User: The target is the bacterial ribonuclease VapC.

Target sequence: MDTSVWLEFLKAGKASVRAEMNLLRSRGEVAMVGVVMAELLQGAQSQQELEQLTDWLTALPYLAETEETWARAGNLSFQLRRRGAAGSLLDLLIAALAIEHGCEVYTADEHFRRIPGVKLYKAGG

Starting minibinder: SSDDYLSQFVAAAERVLRRSGGKPSREDVDEIFEIGLDLIENSDLSEREERIIIILALIADQSAN

Co-folded model of the target and the binder:
């Protein structure tokens, strides 16, 4: 089974980051998605930083959104809201892409555990 | 902040990649990976900085032949 892993991190810097990254290196290829790329680029503090990040981030395999992706994210948001589980539409776009491509989401954000159909990347360390 | 950890990481990674002629060995990417982890473990990084360094380290690792 081929597994691609998205990177979605909560505030990290805890003792387990090294073990988790070593597992990511061993298990599969990391893919980029538009929401994550845009979020990282919008924080650039100079044109030089923006250009450097763009060059680096576009080197990853990219999972493109489609009309179905947006519809799935909207559907997920609606279903979760009816259960009283608020979620960011941007996080649901990430989840929709993971579902569509059979990929796992790497995150410490517990909110992803409540999204139907999402597989979370588990660090076996 | 005056601590520009992202620029430090990028500069170090570029030095390793430049000396490898753009075709890094496994040892070269291991070095880049360790530089990133050392920054994460030993510096007061913002969440954004940490995410970027982790992603860049993994990109470098995936580029190794």
């Amino acid at each position: 089974m081929d597994t691609s892993v998205w990177l979605e991190f909560l505030k990290a810097g805890k003792a387990s980051v090294r073990a988790e990254m070593n597992l990511l290196r061993s298990r599969g290829e990391v893919a980029m998605v538009g929401v994550v790329m845009a979020e990282l680029l919008q924080g650039a503090q100079s044109q030089q930083e923006l250009e450097q990040l763009t060059d680096w981030l576009t080197a990853l395999p990219y999972l493109a959104e489609t009309e179905e992706t947006w519809a799935r994210a909207g559907n997920l948001s609606f279903q979760l809201r009816r259960r009283g589980a608020a979620g960011s539409l941007l996080d649901l776009l990430i989840a929709a892409l993971a579902i569509e491509h059979g990929c796992e989401v790497y995150t410490a954000d517990e909110h992803f555990r409540r999204i139907p159909g999402v597989k979370l990347y588990k660090a076996g360390g | 902040s005056s601590d520009d950890y992202l620029s430090q990481f990028v500069a170090a990674a570029e030095r390793v990649l430049r000396r490898s002629g753009g075709k890094p060995s496994r040892e070269d990417v291991d070095e880049i990976f360790e530089i990133g982890l050392d920054l994460i473990e030993n510096s007061d990084l913002s969440e954004r900085e940490e995410r970027i360094i982790i992603i860049l380290a993994l990109i470098a690792d995936q580029s190794a032949n």

Expert: The structures and outcomes here are computed rather than measured, so every effect on binding is a prediction.

User: What happens on changing the binder's glutamate 50 to glutamine?

Expert: The candidate scores above the starting design, and the mutation is kept. This helix 3 residue only grazes the target, at Ala12 before and Val17 after. Binder Ile54 gains packing on target Val17, while binder Glu41 loses its salt bridge to target Arg18. These shifts don't clearly explain the gain.

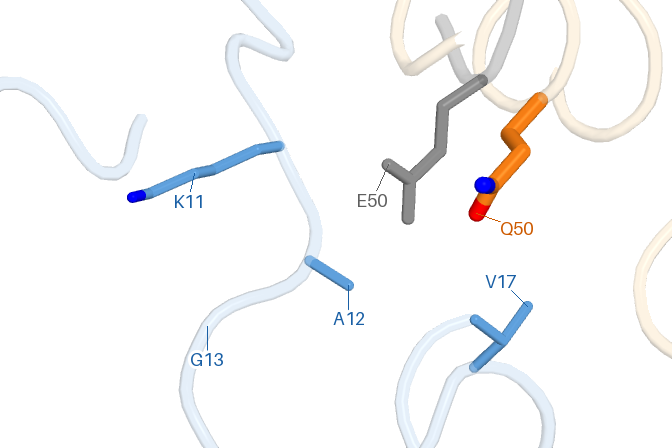
Glutamate 50 to glutamine, with the old side chain gray, the new one orange, and target residues including Ala12 and Val17 blue. Only one of the repeated predictions is pictured each time, with dashes for its possible hydrogen bonds; the discussion ignores those that don't recur across predictions.

User: Next, arginine 48 to valine with isoleucine 55 to methionine?

Expert: This pair scores below the best design so far. In helix 3, Arg48 hydrogen-bonds to the backbone of target Leu40 and Gly43 and forms a salt bridge with target Glu49. Valine keeps no steady contact, a loss that may outweigh Met55's new packing on target Leu7.

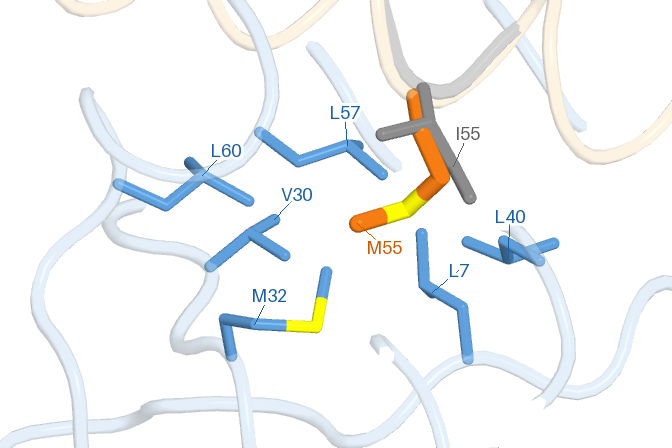
Isoleucine 55 to methionine, with target Leu7, Leu40, Leu57 and Leu60.

User: What about glutamate 14 to lysine, in helix 1?

Expert: It scores below the best design so far. Lysine packs on target Trp56, which glutamate only brushes, but binder Ala13 loses its contact with that ring. The longer, positive side chain may disturb its neighbor's fit.

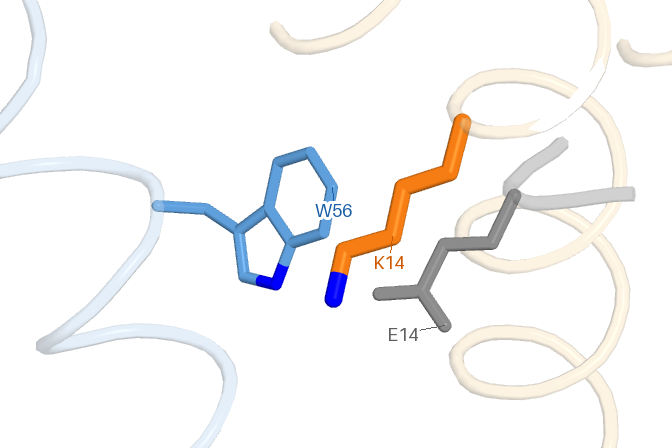
Glutamate 14 to lysine, beside target Trp56.

User: And alanine 13 to methionine?

Expert: That scores above the best design so far and carries forward. Both residues rest against target Trp56, but methionine's flexible, nonpolar chain probably covers more of the ring. Binder Ile59 loses contact with target Leu57.

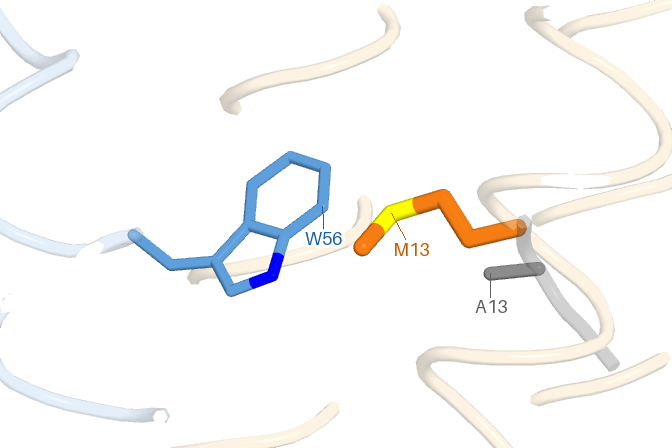
Alanine 13 to methionine, beside target Trp56.

User: How does isoleucine 59 to valine fare?

Expert: It scores about level, so Ile59 stays. Valine gives up target Ala59 but holds target Trp56 and Leu60, suggesting that a smaller hydrophobic residue suffices at this spot in helix 3.

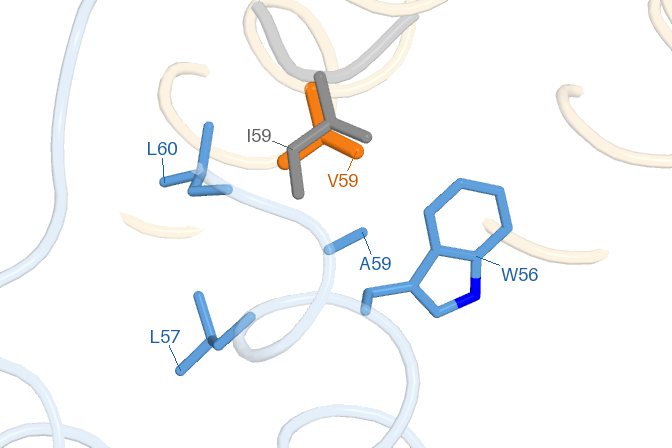
Isoleucine 59 to valine, with target Trp56, Ala59 and Leu60.

User: Suppose we combine valine 10 to methionine, phenylalanine 33 to tryptophan and serine 43 to proline?

Expert: Together they score above the best design so far, and all are kept. In helix 1, Val10 packs only on target Trp56, whereas methionine also reaches target Glu49, Gln52 and Leu53. In helix 2, Trp33 retains phenylalanine's packing on target Met21 and Arg25 and adds a hydrogen bond to target Asn22. Proline loses the loop serine's backbone hydrogen bond to target Lys14. Broader coverage plausibly helps, but no single mutation can be credited.

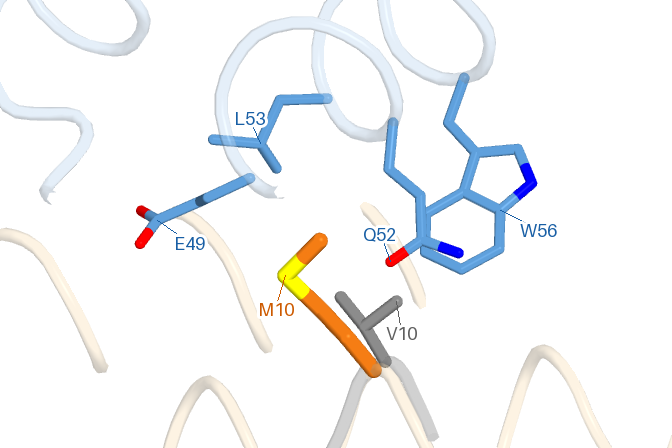
Valine 10 to methionine, with the old binder laid onto the new pose, beside target Glu49, Gln52, Leu53 and Trp56.

User: What does leucine 56 to arginine do in helix 3?

Expert: It scores far below the best design so far. Arginine still packs on target Trp56, but binder Met10 loses target Glu49, Gln52 and Leu53. A long, charged side chain in this nonpolar patch probably unsettles helix 1.

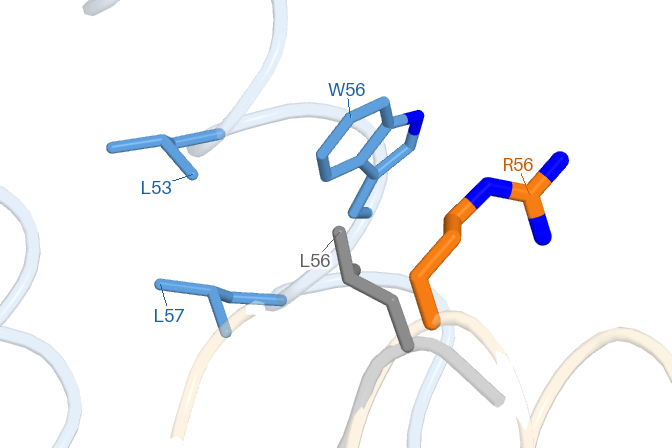
Leucine 56 to arginine, with target Leu53, Trp56 and Leu57.

User: How about arginine 51 to leucine with isoleucine 55 to leucine?

Expert: This candidate scores above the best design so far, and both leucines are adopted. Leu51 gives up arginine's salt bridge to target Glu39 and hydrogen bond to the target Glu8 backbone, but still packs on target Phe9 and Leu40. Position 55 extends from target Trp6 alone to Leu57 and Leu60 as well. The pair seems to suit the hydrophobic surface facing helix 3.

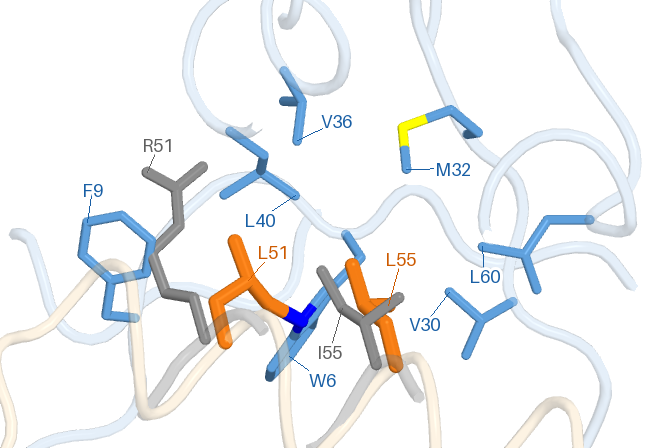
Arginine 51 to leucine and isoleucine 55 to leucine, with target Trp6, Phe9, Leu40 and Leu60.

User: Now leucine 37 to phenylalanine, glutamate 47 to aspartate and aspartate 61 to glutamate?

Expert: The score is about unchanged, and none is kept. In helix 2, Phe37 repeats leucine's contacts with target Arg18, Met21 and Asn22. In helix 3, positions 47 and 61 lose their salt bridges to target Lys11 and Arg25 respectively, so those bridges may contribute little.

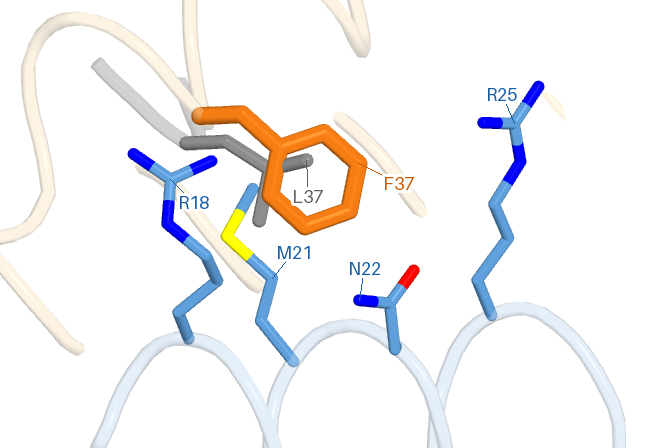
Leucine 37 to phenylalanine, with target Arg18, Met21 and Asn22.

User: What of methionine 10 to phenylalanine, arginine 48 to glutamine and aspartate 61 to tyrosine?

Expert: The trio scores far below the best design so far. Phe10 no longer reaches target Glu49. Gln48 hydrogen-bonds to the backbone of target Glu39 and Leu40 but, being neutral, loses the salt bridge to target Glu49. Tyr61 packs on target Arg25 without aspartate's charge pairing. Any of these could contribute.

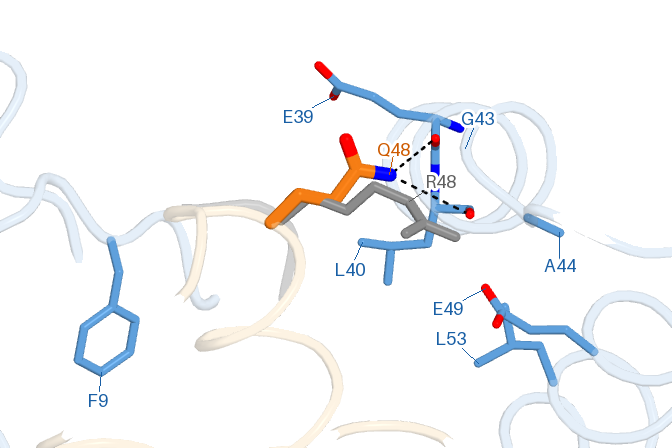
Arginine 48 to glutamine, with target Glu39, Leu40, Gly43 and Glu49.

User: And leucine 6 to serine with glutamate 14 to alanine?

Expert: They score roughly even with the best design so far, which stands. Leu6, in helix 1, only skims target Glu49, so serine has little to lose by making no steady contact. Ala14 still meets target Trp56, suggesting that glutamate's charge is dispensable.

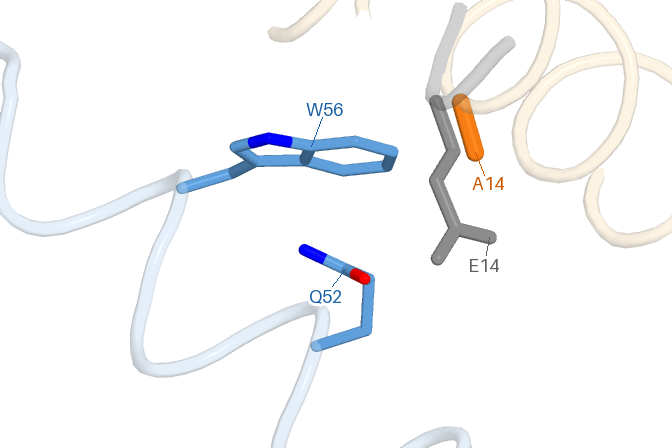
Glutamate 14 to alanine, with target Gln52 and Trp56.

User: What about glutamate 47 to aspartate alone?

Expert: It scores about the same, and Glu47 remains. The shorter acid loses firm packing on target Phe9 and Lys11, along with the salt bridge to the latter. That bridge again appears optional.

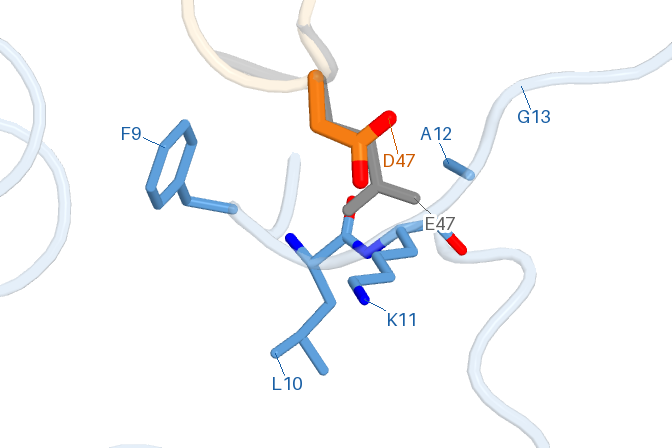
Glutamate 47 to aspartate, with target Phe9, Leu10 and Lys11.

User: Take leucine 17 to valine, arginine 48 to lysine and isoleucine 59 to phenylalanine. What follows?

Expert: The result scores far below the best design so far. In helix 1, Val17 loses leucine's contact with target Trp56. Lys48 packs on target Glu39 and Leu40 but, despite its charge, makes neither arginine's backbone hydrogen bond nor its salt bridge. Phe59 trades target Leu57 for Ala59, and binder Leu55 loses target Leu57 and Leu60. The cost may be shared among these sites.

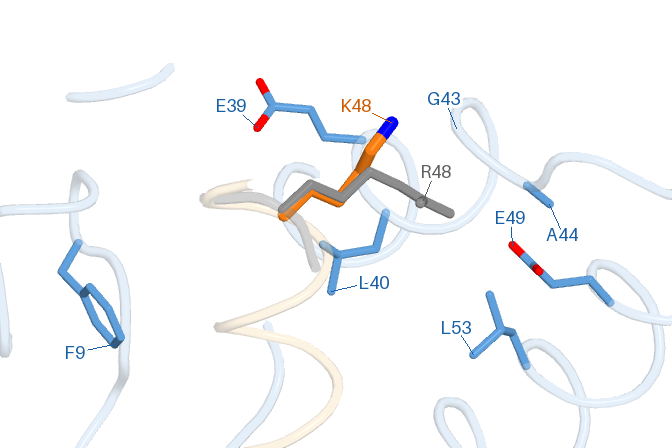
Arginine 48 to lysine, with target Glu39, Leu40, Gly43 and Glu49.

User: How does glutamate 41 to alanine compare?

Expert: It scores on a par with the best design so far and isn't adopted. This loop position swaps packing on target Arg18 for target Lys14. Glutamate has no salt bridge at this stage, which may be why removing it matters little.

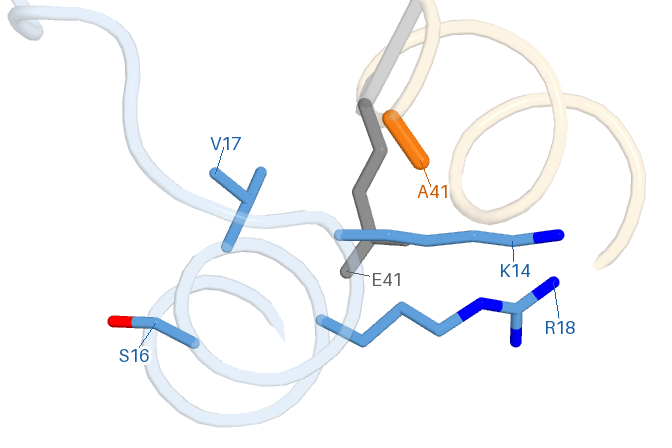
Glutamate 41 to alanine, with target Lys14 and Arg18.

User: And leucine 55 to isoleucine with isoleucine 59 to lysine?

Expert: That pairing scores below the best design so far. Ile55 packs on target Met32 instead of Trp6, Leu57 and Leu60. Lys59 trades target Leu57 for Ala59 and brings a charge beside target Leu60. Both plausibly weaken the hydrophobic fit.

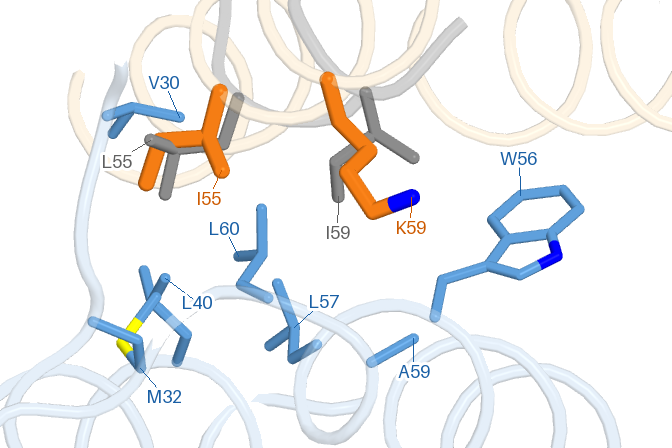
Leucine 55 to isoleucine and isoleucine 59 to lysine, with target Met32, Leu57, Ala59 and Leu60.

User: What about glutamate 47 to proline, arginine 48 to phenylalanine and alanine 57 to valine?

Expert: This candidate scores far below the best design so far. Pro47 loses target Phe9 and Lys11 and may strain helix 3. Phe48 packs on target Leu40 and Gly43 but cannot make arginine's polar bonds. Position 57 hardly touches target Met21 either way. The separate effects are unresolved.

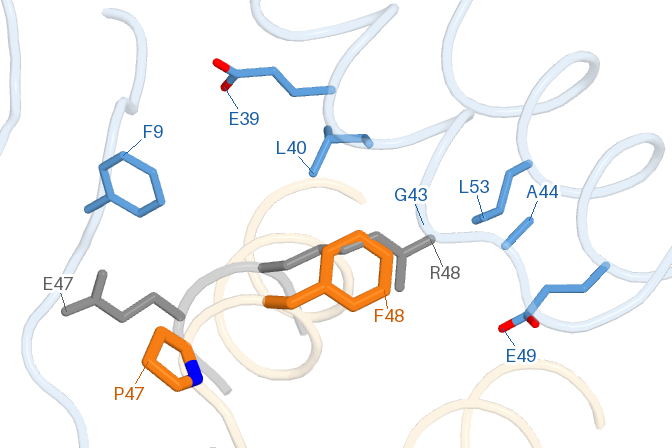
Arginine 48 to phenylalanine and glutamate 47 to proline, with target Phe9, Leu40, Gly43 and Glu49.

User: Which design is best overall, and what does this target want?

Expert: The best carries Met10, Met13, Trp33, Pro43, Gln50, Leu51 and Leu55. It scores far above the start, with a confidently predicted interface.

Final sequence: SSDDYLSQFMAAMERVLRRSGGKPSREDVDEIWEIGLDLIENPDLSEREQLIIILLALIADQSAN

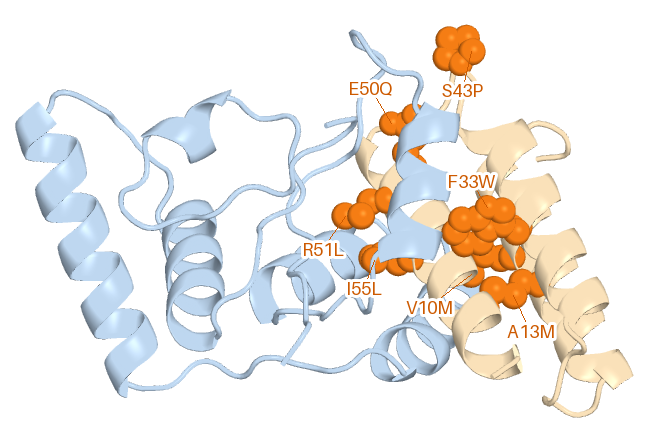
The final complex, with the target pale blue, the binder pale orange and side chains that differ from the start as orange spheres.

The predictions favor hydrophobic cover around target Trp56, from binder Met10, Met13, Leu17 and Leu56. They also favor aliphatic residues along helix 3: leucines at 51 and 55 against target Phe9, Leu40, Trp6, Leu57 and Leu60, and isoleucine or valine at 59. In helix 2, bulky Trp33 and Leu37 cover target Met21 and Asn22.

Binder Arg48 looks worth preserving for its bonds to target Glu49 and the Leu40 backbone. Every candidate replacing it scores lower, though each carries other mutations too. The acids at binder positions 14, 41 and 47 tolerate shorter replacements. The clearest things to avoid are positive charges beside target Trp56: lysine at binder position 14 and, above all, arginine at binder position 56.